# Residue replacements in a minibinder against an archaeal biotin ligase

Target sequence: MPIYKIHHFKSLTSTQDKAKEFSGNGMFNAVVISDKQTKGRGRFKRKWHSGKGGLWMSILLKPDDIQNLQYLTFIAAISVAESIKEIAKLNTNIKWPNDVHYKGKKLCGILTEGVFGKENFVVVGIGLNVNQKDFSDDIKDIATSLRIIKNKNYDTKLLMQGIVDVFFNLYYNHYNKNKFNNILKIWRKYCDTIGKNVVVITKTEKLKGKAIGVDEDCNLLLKLKNNKITKITEGDIKVRYSRLTK

Starting binder sequence: MKLSFKEFVKALQKLLKKLRKSNKFPDINFYVILDGGGRVFKIDESPKTSEADYKKVKEEFEELFKKV

Co-folded model of the target and the binder:
């Protein structure tokens, strides 16, 4: 079993940045958690609101296999969904590629960063909305928390430990043993993106189509209007509904 | 990007080996978002690297991964 160490802080600029500092000291298999982040980050330069009451954590790894690193994002999503199910008795879903959500509202964002250089390492960032009572008007329709859903507070340390237990179990017993199809099988059980008509927003384009699968490289398979299937390697997903005409 | 993630990593490692051989870029890091595939979002280099050399590395990276 891999040995890991948990490092708890009251406030950081970012758990991702702190975890990267630990890589400079060779402190791999580190879990960094903070009560709040002052400069929390999402994908595409988006800010991630990281006040007290949420779970803000990063996992620093130096995996031997660097060919399949995108599976670490999938492991993180599974770990969050399973910890929530165990501790909050709540069934959540994964929205490709990196969101855990409940009834279309985001509970958790995952930001997995690989660093390739003299040493190769990965920082898996997890931001889970736990005890927030509300969100600002501009995001309240797209974000939620366990507190809002269940009308009670949850122990963020207990959730963190549940996530870490699942994560390192999947990492040790599947990722490190090259059993990536097993990870994908579990992930598919949680994913509710497949079968839906979606809008995919990438850095360069906006594509409409039906999400029909996820391949062995963790790409979204999108069936376009002309029946051509294209692979989506990155992007944000919006599920289409009648109000998307605006 | 048309590369499989495995092809992307192999190509990136080959580029890093080439850059280290030149001795101009001893501490270069490529930062990649892993969100379904791979996407480089930052290339970090020593403060001693000229803007022209950094631009050349970025162009070589973009050319390598654009062709696939």
């Amino acid at each position: 079993m891999p040995i890991y160490k948990i490092h708890h802080f009251k406030s950081l600029t970012s758990t991702q940045d702190k975890a990267k500092e630990f890589s400079g000291n060779g402190m791999f298999n580190a879990v960094v958690i903070s009560d709040k982040q002052t400069k929390g980050r999402g994908r595409f330069k988006r800010k991630w609101h990281s006040g007290k009451g949420g779970l803000w954590m990063s996992i620093l790894l130096k995996p031997d296999d660097i060919q399949n690193l995108q599976y670490l994002t999938f492991i993180a999503a599974i770990s969050v969904a399973e910890s929530i199910k165990e501790i909050a008795k709540l069934n959540t879903n994964i929205k490709w590629p990196n969101d855990v959500h409940y009834k279309g509202k985001k509970l958790c964002g995952i930001l997995t960063e690989g660093v390739f250089g003299k040493e190769n390492f990965v920082v898996v960032g997890i931001g889970l909305n736990v005890n927030q009572k509300d969100f600002s008007d501009d995001i309240k329709d797209i974000a939620t928390s366990l507190r809002i859903i269940k009308n009670k507070n949850y122990d963020t340390k207990l959730l963190m430990q549940g996530i870490v237990d699942v994560f390192f179990n999947l990492y040790y017993n599947h990722y490190n043993k090259n059993k990536f199809n097993n990870i994908l099988k579990i992930w598919r059980k949680y994913c509710d993106t497949i079968g839906k008509n979606v809008v995919v927003i990438t850095k360069t384009e906006k594509l409409k189509g039906k999400a029909i699968g996820v391949d062995e490289d963790c790409n979204l398979l999108l069936k376009l209007k002309n029946n051509k299937i294209t692979k989506i390697t990155e992007g944000d997903i919006k599920v289409r509904y009648s109000r998307l005409t605006k | 990007m048309k590369l499989s993630f495995k092809e992307f990593v192999k190509a990136l490692q080959k580029l890093l080996k080439k850059l280290r051989k030149s001795n101009k870029f001893p501490d270069i890091n490529f930062y990649v978002i892993l969100d379904g595939g791979g996407r480089v979002f930052k290339i970090d280099e020593s403060p001693k690297t000229s803007e022209a050399d950094y631009k050349k590395v970025k162009e070589e990276f973009e050319e390598l991964f654009k062709k696939v």

The target was biotin--[acetyl-CoA-carboxylase] ligase from a Candidatus Woesearchaeota archaeon. Its site comprised a strand edge at T112 to F116, a neighboring patch at I66 to T73, and a charged area around R43 and E234. The 68-residue binder paired its first strand with that edge, laid its first helix against the patch and target F116, and reached the charged area with D35 and R39.

All structures and outcomes were computed; no binder was made or assayed. Each trial modified the working design, the best binder up to that point, and replacement positions always refer to the binder.

## Trial 1

Replacing F with Q at position 5, V with W at 9, F with I at 30 and G with Y at 36 was predicted to impair binding. Binder F5 had rested on target Q67, L69 and Q70, whereas Q5 hydrogen-bonded to the target D217 backbone. Binder W9 lost target I66 and F116, and the pose shifted. The new packing of binder Y36 apparently did not compensate.

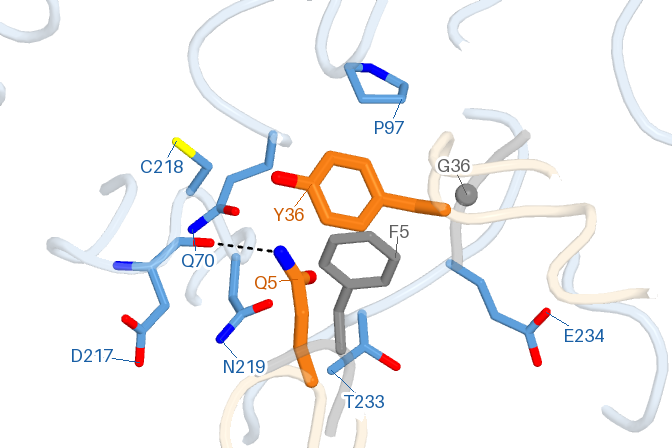
G to Y at position 36 and F to Q at 5 near target Q70, P97 and D217, with the old binder overlaid on the new pose (old side chains gray, new orange, target blue). In every panel, a dashed line is a polar contact in that particular model; a bond that most other predictions lack is treated as absent in the text.

## Trial 2

The combination of S to K at position 4, K to T at 6, N to T at 29 and I to N at 33 was computed to be unfavorable. Binder I33 had packed against target L111 and E113, which the polar N33 only grazed, and binder T6 lacked the lysine's hydrogen bond to target N68. The salt bridge from binder D35 to target R43 also disappeared. Any of these losses could have contributed.

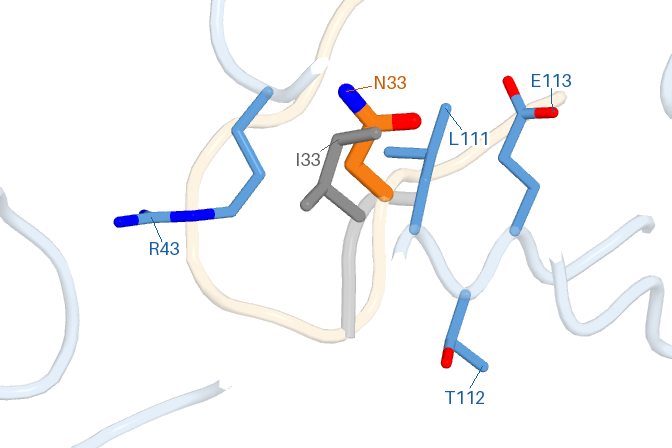
I to N at position 33, with target L111, T112 and E113.

## Trial 3

Together, Q to H at position 13, R to K at 20, D to E at 35 and F to N at 41 were expected to hurt. Binder E35 reproduced the aspartate's contacts, including the salt bridge with target R43. The cost more likely arose along the helix, where position 13 lost target I66 and position 20 lost its hydrogen bond to the target G117 backbone.

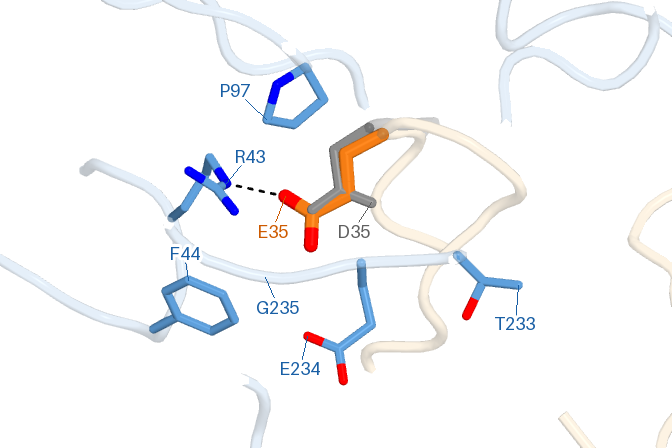
D to E at position 35, with target R43, P97 and E234.

## Trial 4

The replacements F to I at position 5, P to K at 26, V to F at 32 and R to Q at 39 were predicted to be deleterious. Binder F32 spread across target G114 to F116, but I5 retained only target Q70. The neutral binder Q39 could not maintain the arginine's salt bridge with target E234, one plausible source of the penalty.

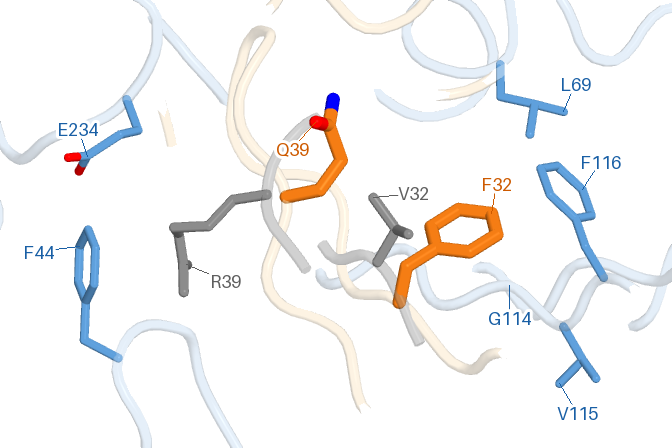
V to F at position 32 and R to Q at 39, with target G114, F116 and E234.

## Trial 5

A variant with S to N at position 4, V to W at 9, Q to A at 13 and Y to L at 31 was computed to be strongly unfavorable. Binder W9 reached target L69 and Q70, while binder F5 lost target Q67 and L69, suggesting that the bulky indole displaced its neighbor. Binder A13 and L31 also gave up packing on target I66 and V115, respectively.

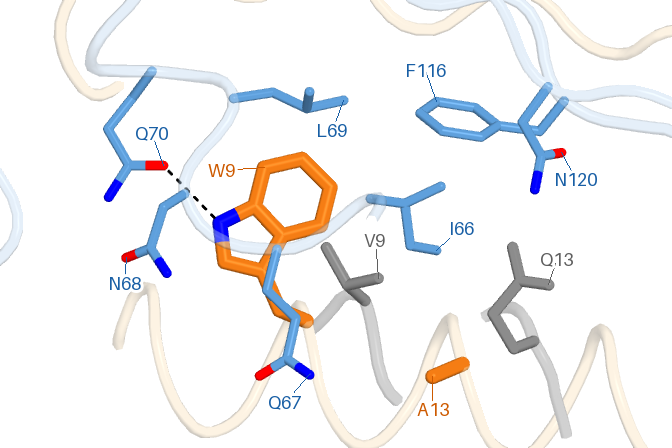
V to W at position 9 and Q to A at 13, with target I66, L69, Q70 and F116.

## Trial 6

Pairing K to M at position 6 with L to P at 12 was predicted to impair binding severely. Binder M6 stayed against target Q67 without the hydrogen bond to N68, and binder P12 lost the leucine's contact with target F116. Proline lacks a backbone amide hydrogen and may have distorted the helix, consistent with binder V9 leaving target I66 and Q67.

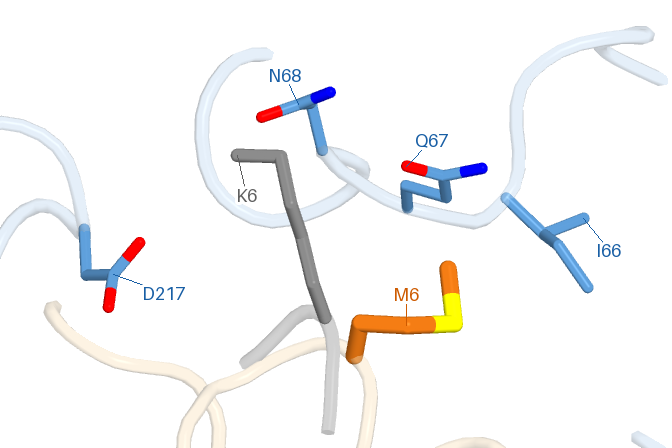
K to M at position 6, with target Q67 and N68.

## Trial 7

Introducing F to I at position 5, K to E at 18, F to V at 30 and V to F at 32 was expected to hurt considerably. Binder positions 30 and 32 kept their backbone hydrogen bonds, but the pose moved, I5 held only target Q70, and hydrogen bonds to target N68 and T73 were lost. Intact strand pairing was evidently insufficient.

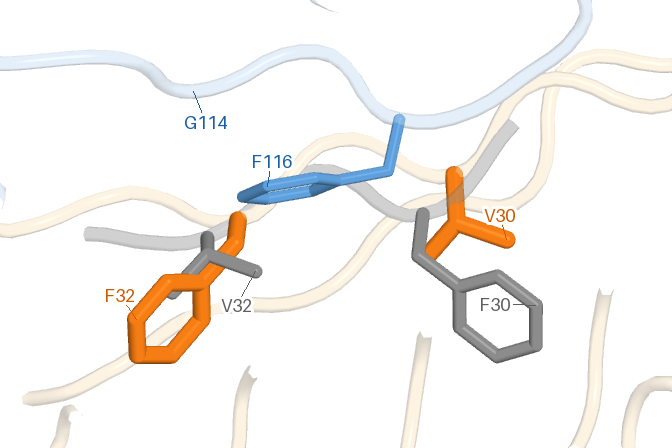
V to F at position 32 and F to V at 30, with target G114 and F116.

## Trial 8

Two strand replacements, Y to F at position 31 and L to R at 34, were predicted to be highly deleterious. Binder F31 still lay against target V115. Binder R34, however, traded the leucine's packing on target L69 and T112 for Q70 and lost the hydrogen bond to T73. A long, charged side chain probably suited this partly nonpolar spot poorly.

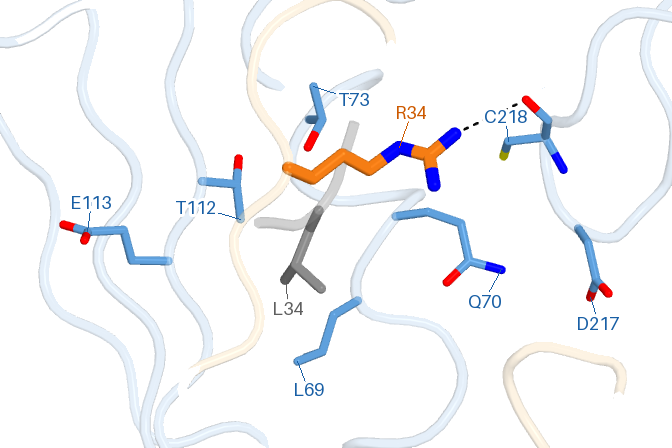
L to R at position 34, with target L69, Q70, T73 and T112.

## Trial 9

The set Q to I at position 13, I to M at 28, F to V at 30 and V to F at 32 was computed to be unfavorable. Binder position 13 moved its packing from target I66 to F116, while position 32 moved from target F116 to G114. Binder L16 also left target G117. These modest rearrangements did not single out a cause.

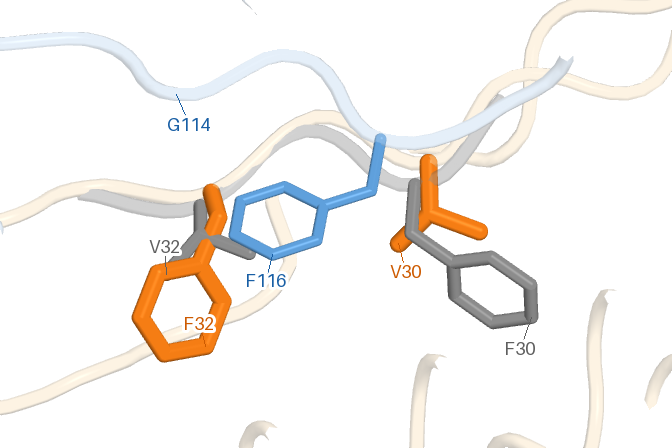
V to F at position 32 and F to V at 30, beside target G114 and F116.

## Trial 10

Combining F to W at position 30 with I to V at 33 was predicted to impair binding. Binder W30 added packing against target F116, but V33, one carbon smaller than isoleucine, scarcely reached target L111 and E113. That loss may have outweighed the gain, although a cost from the tryptophan could not be excluded.

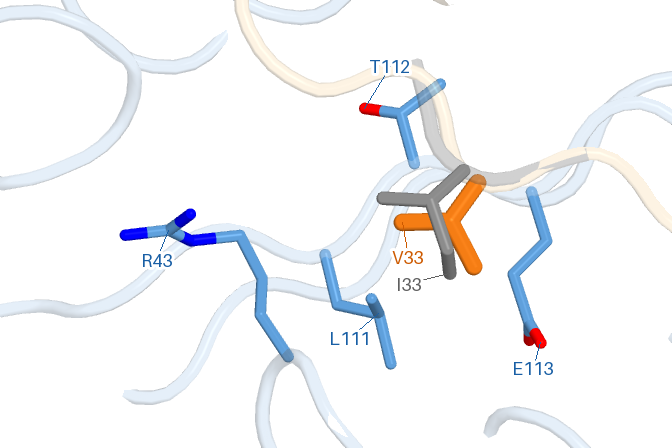
I to V at position 33, with target L111, T112 and E113.

## Trial 11

The replacements F to I at position 5, L to V at 16, L to V at 19 and V to F at 32 were computed to be strongly favorable, and all four entered the working design. The pose shifted: binder K10 now packed on target Q67, and binder Q13 left target I66 to hydrogen-bond with Q67 and lie against F116. Hydrogen bonds from binder K6 and R20 were lost.

The replaced residues themselves gained no contacts. Binder I5 kept only target Q70, V16 retained target F116 and G117, V19 had no steady partner, and F32 kept only its backbone bond to target G114. Because I5 and F32 had also appeared in trials 4 and 7, the smaller helix residues may have let the binder settle differently, although those trials carried other replacements too.

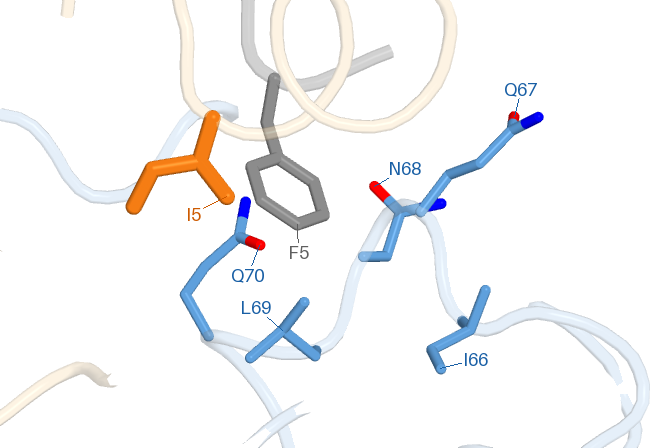
F to I at position 5, with target Q67, L69 and Q70.

## Trial 12

A variant carrying L to F at position 12, F to Q at 30, Y to F at 31 and L to F at 34 was expected to hurt greatly. No reliable pose emerged, so new contacts could not be assessed. Binder L12 had contacted target F116, and binder L34 target L69 and Q70; larger rings may have fitted poorly there.

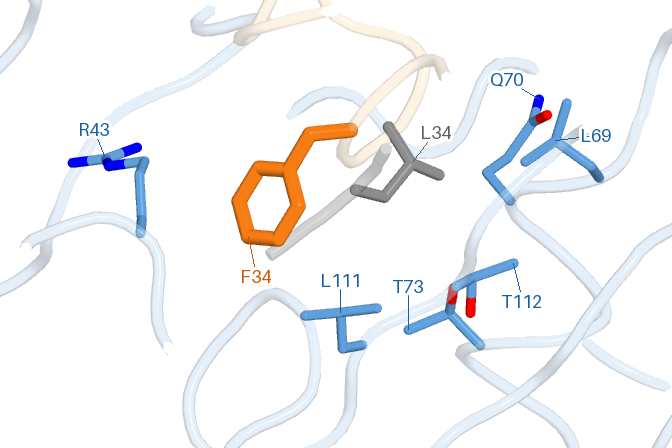
L to F at position 34 near target L69, Q70 and T112, with the variant overlaid on the earlier design's pose.

## Trial 13

Together, V to A at position 9, Y to R at 31, F to W at 32 and R to V at 39 were predicted to be strongly deleterious. In an altered pose, binder A9 lost target Q67 and F116, and V39 hardly reached target T233 and E234. Binder R31 brought a positive charge close to target K20, probably adding repulsion to the lost packing.

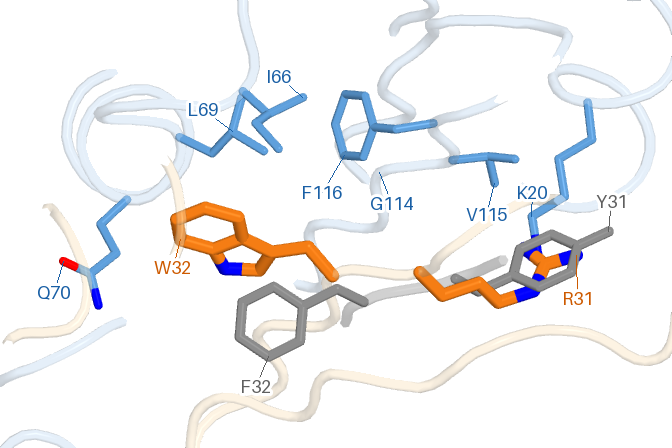
F to W at position 32 and Y to R at 31, with target K20, L69 and V115.

## Trial 14

The combination of F to L at position 30, I to V at 33, R to I at 39 and K to R at 42 was predicted to impair binding markedly. The pose changed, and this time binder V33 retained target L111 and E113. Binder I39 lacked the arginine's hydrogen bond to target T233, and binder G37 lost its backbone bond to target G235, suggesting that this end of the interface had loosened.

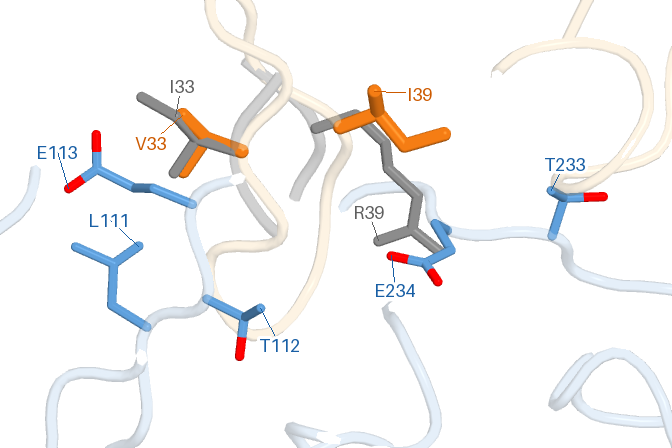
R to I at position 39 and I to V at 33, with target L111, E113, T233 and E234.

## Trial 15

Introducing K to R at position 2, N to L at 29, F to N at 30 and R to P at 39 was computed to be highly unfavorable. The variant could not be placed reliably on the target, leaving no contacts to explain the result. Binder positions 30 and 39 both lay in strands, which asparagine and especially proline tend to disfavor, so the sheet may have suffered.

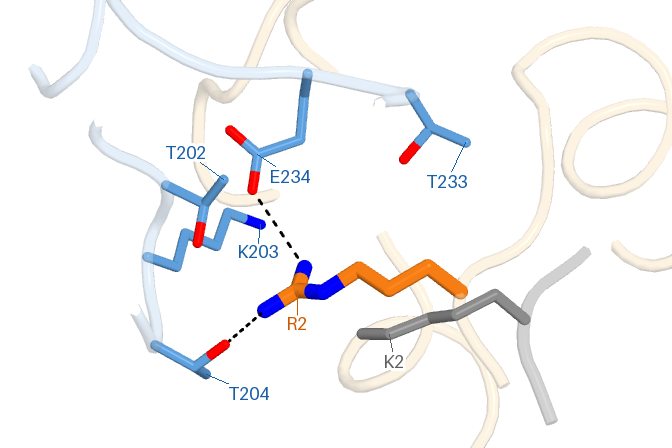
K to R at position 2, with target K203, T233 and E234.

## Trial 16

The set V to L at position 9, K to L at 10, F to R at 30 and R to K at 39 was expected to hurt substantially. As the binder repositioned, its L9 exchanged target I66 for L69, L10 barely met target Q67, and Q13 lost its hydrogen bond there. Binder K39 held neither target T233 nor E234, suggesting that positive charge alone could not stand in for arginine.

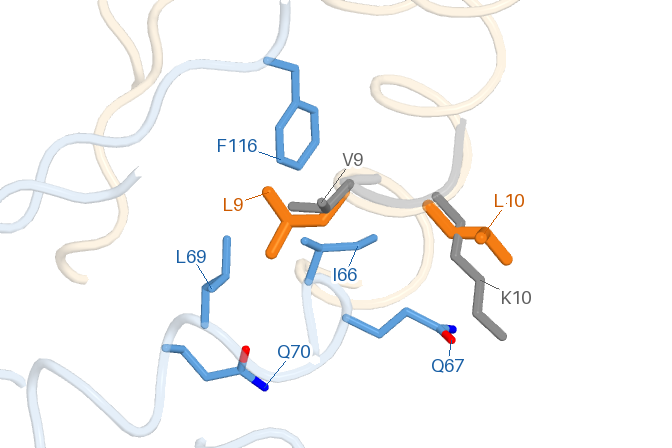
V to L at position 9 and K to L at 10, with target I66, Q67, L69 and F116.

## Trial 17

Pairing S to A at position 46 with E to M at 60 was predicted to be strongly deleterious. Neither position had a steady target contact before or after. The pose nevertheless shifted, separating binder V9 from target I66 and Q67, and binder L34 from target Q70. The contacts did not reveal how the replacements produced this movement.

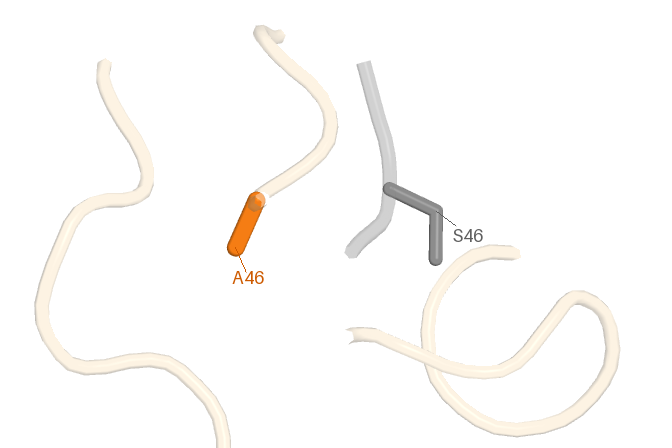
S to A at position 46, with the old binder overlaid on the new pose and no target residue near enough to draw.

## Trial 18

Combining Q to I at position 13 with S to A at 46 was predicted to improve binding, and both replacements were retained. Binder I13 gave up the hydrogen bond to target Q67 but stayed against F116, plausibly a good partner for a nonpolar side chain. Binder A46 remained off the interface. Elsewhere, binder F32 took over target L69 from L34, and binder D35 gained a backbone hydrogen bond to target R43. Each replacement had appeared in an unfavorable set (trials 9 and 17), so the benefit seemed to depend on context.

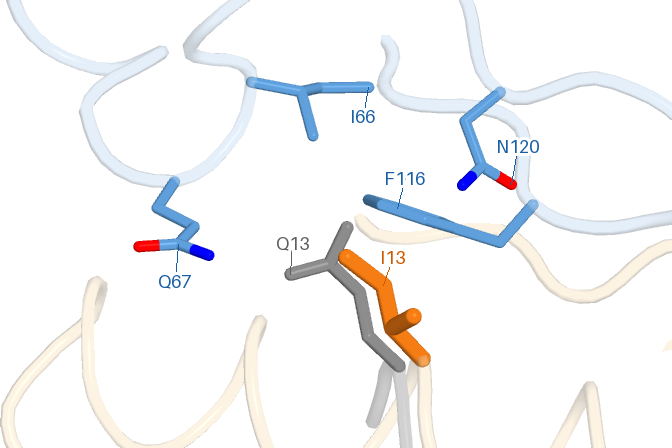
Q to I at position 13, with target I66, Q67 and F116.

## The final design and what the target favored

The best design came from trial 18 and was computed to be far more favorable than the start, with a confidently predicted interface. Its new residues were I5, I13, V16, V19, F32 and A46.

Final binder sequence: MKLSIKEFVKALIKLVKKVRKSNKFPDINFYFILDGGGRVFKIDEAPKTSEADYKKVKEEFEELFKKV

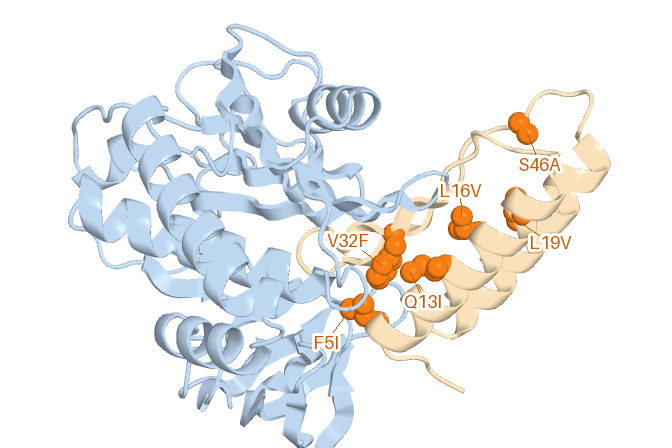
The final complex, with the target pale blue, the binder pale orange and side chains differing from the start as orange spheres.

The predictions favored a binder strand paired with the target's edge, with backbone hydrogen bonds from binder F30, F32 and L34 to target F116, G114 and T112. Binder G36 and G37 extended this pattern to target I110 and G235. The preferred strand side chains were aromatic at 30 to 32, isoleucine at 33 against target L111 and E113, and leucine at 34 against target Q70.

On the helix, the predictions favored aliphatic residues: binder I5 against target Q70, and binder V9, L12, I13 and V16 around target F116. At the charged end, they favored binder D35 beside target R43 and binder R39 beside target T233 and E234.

Every trial changed several residues, so the cautions rest on combinations. The predictions disfavored variants with proline in the binder's helix or sheet, a larger or smaller residue at 9, arginine at 31, a shorter side chain at 33, arginine or phenylalanine at 34, or any tested replacement of binder F30 or R39.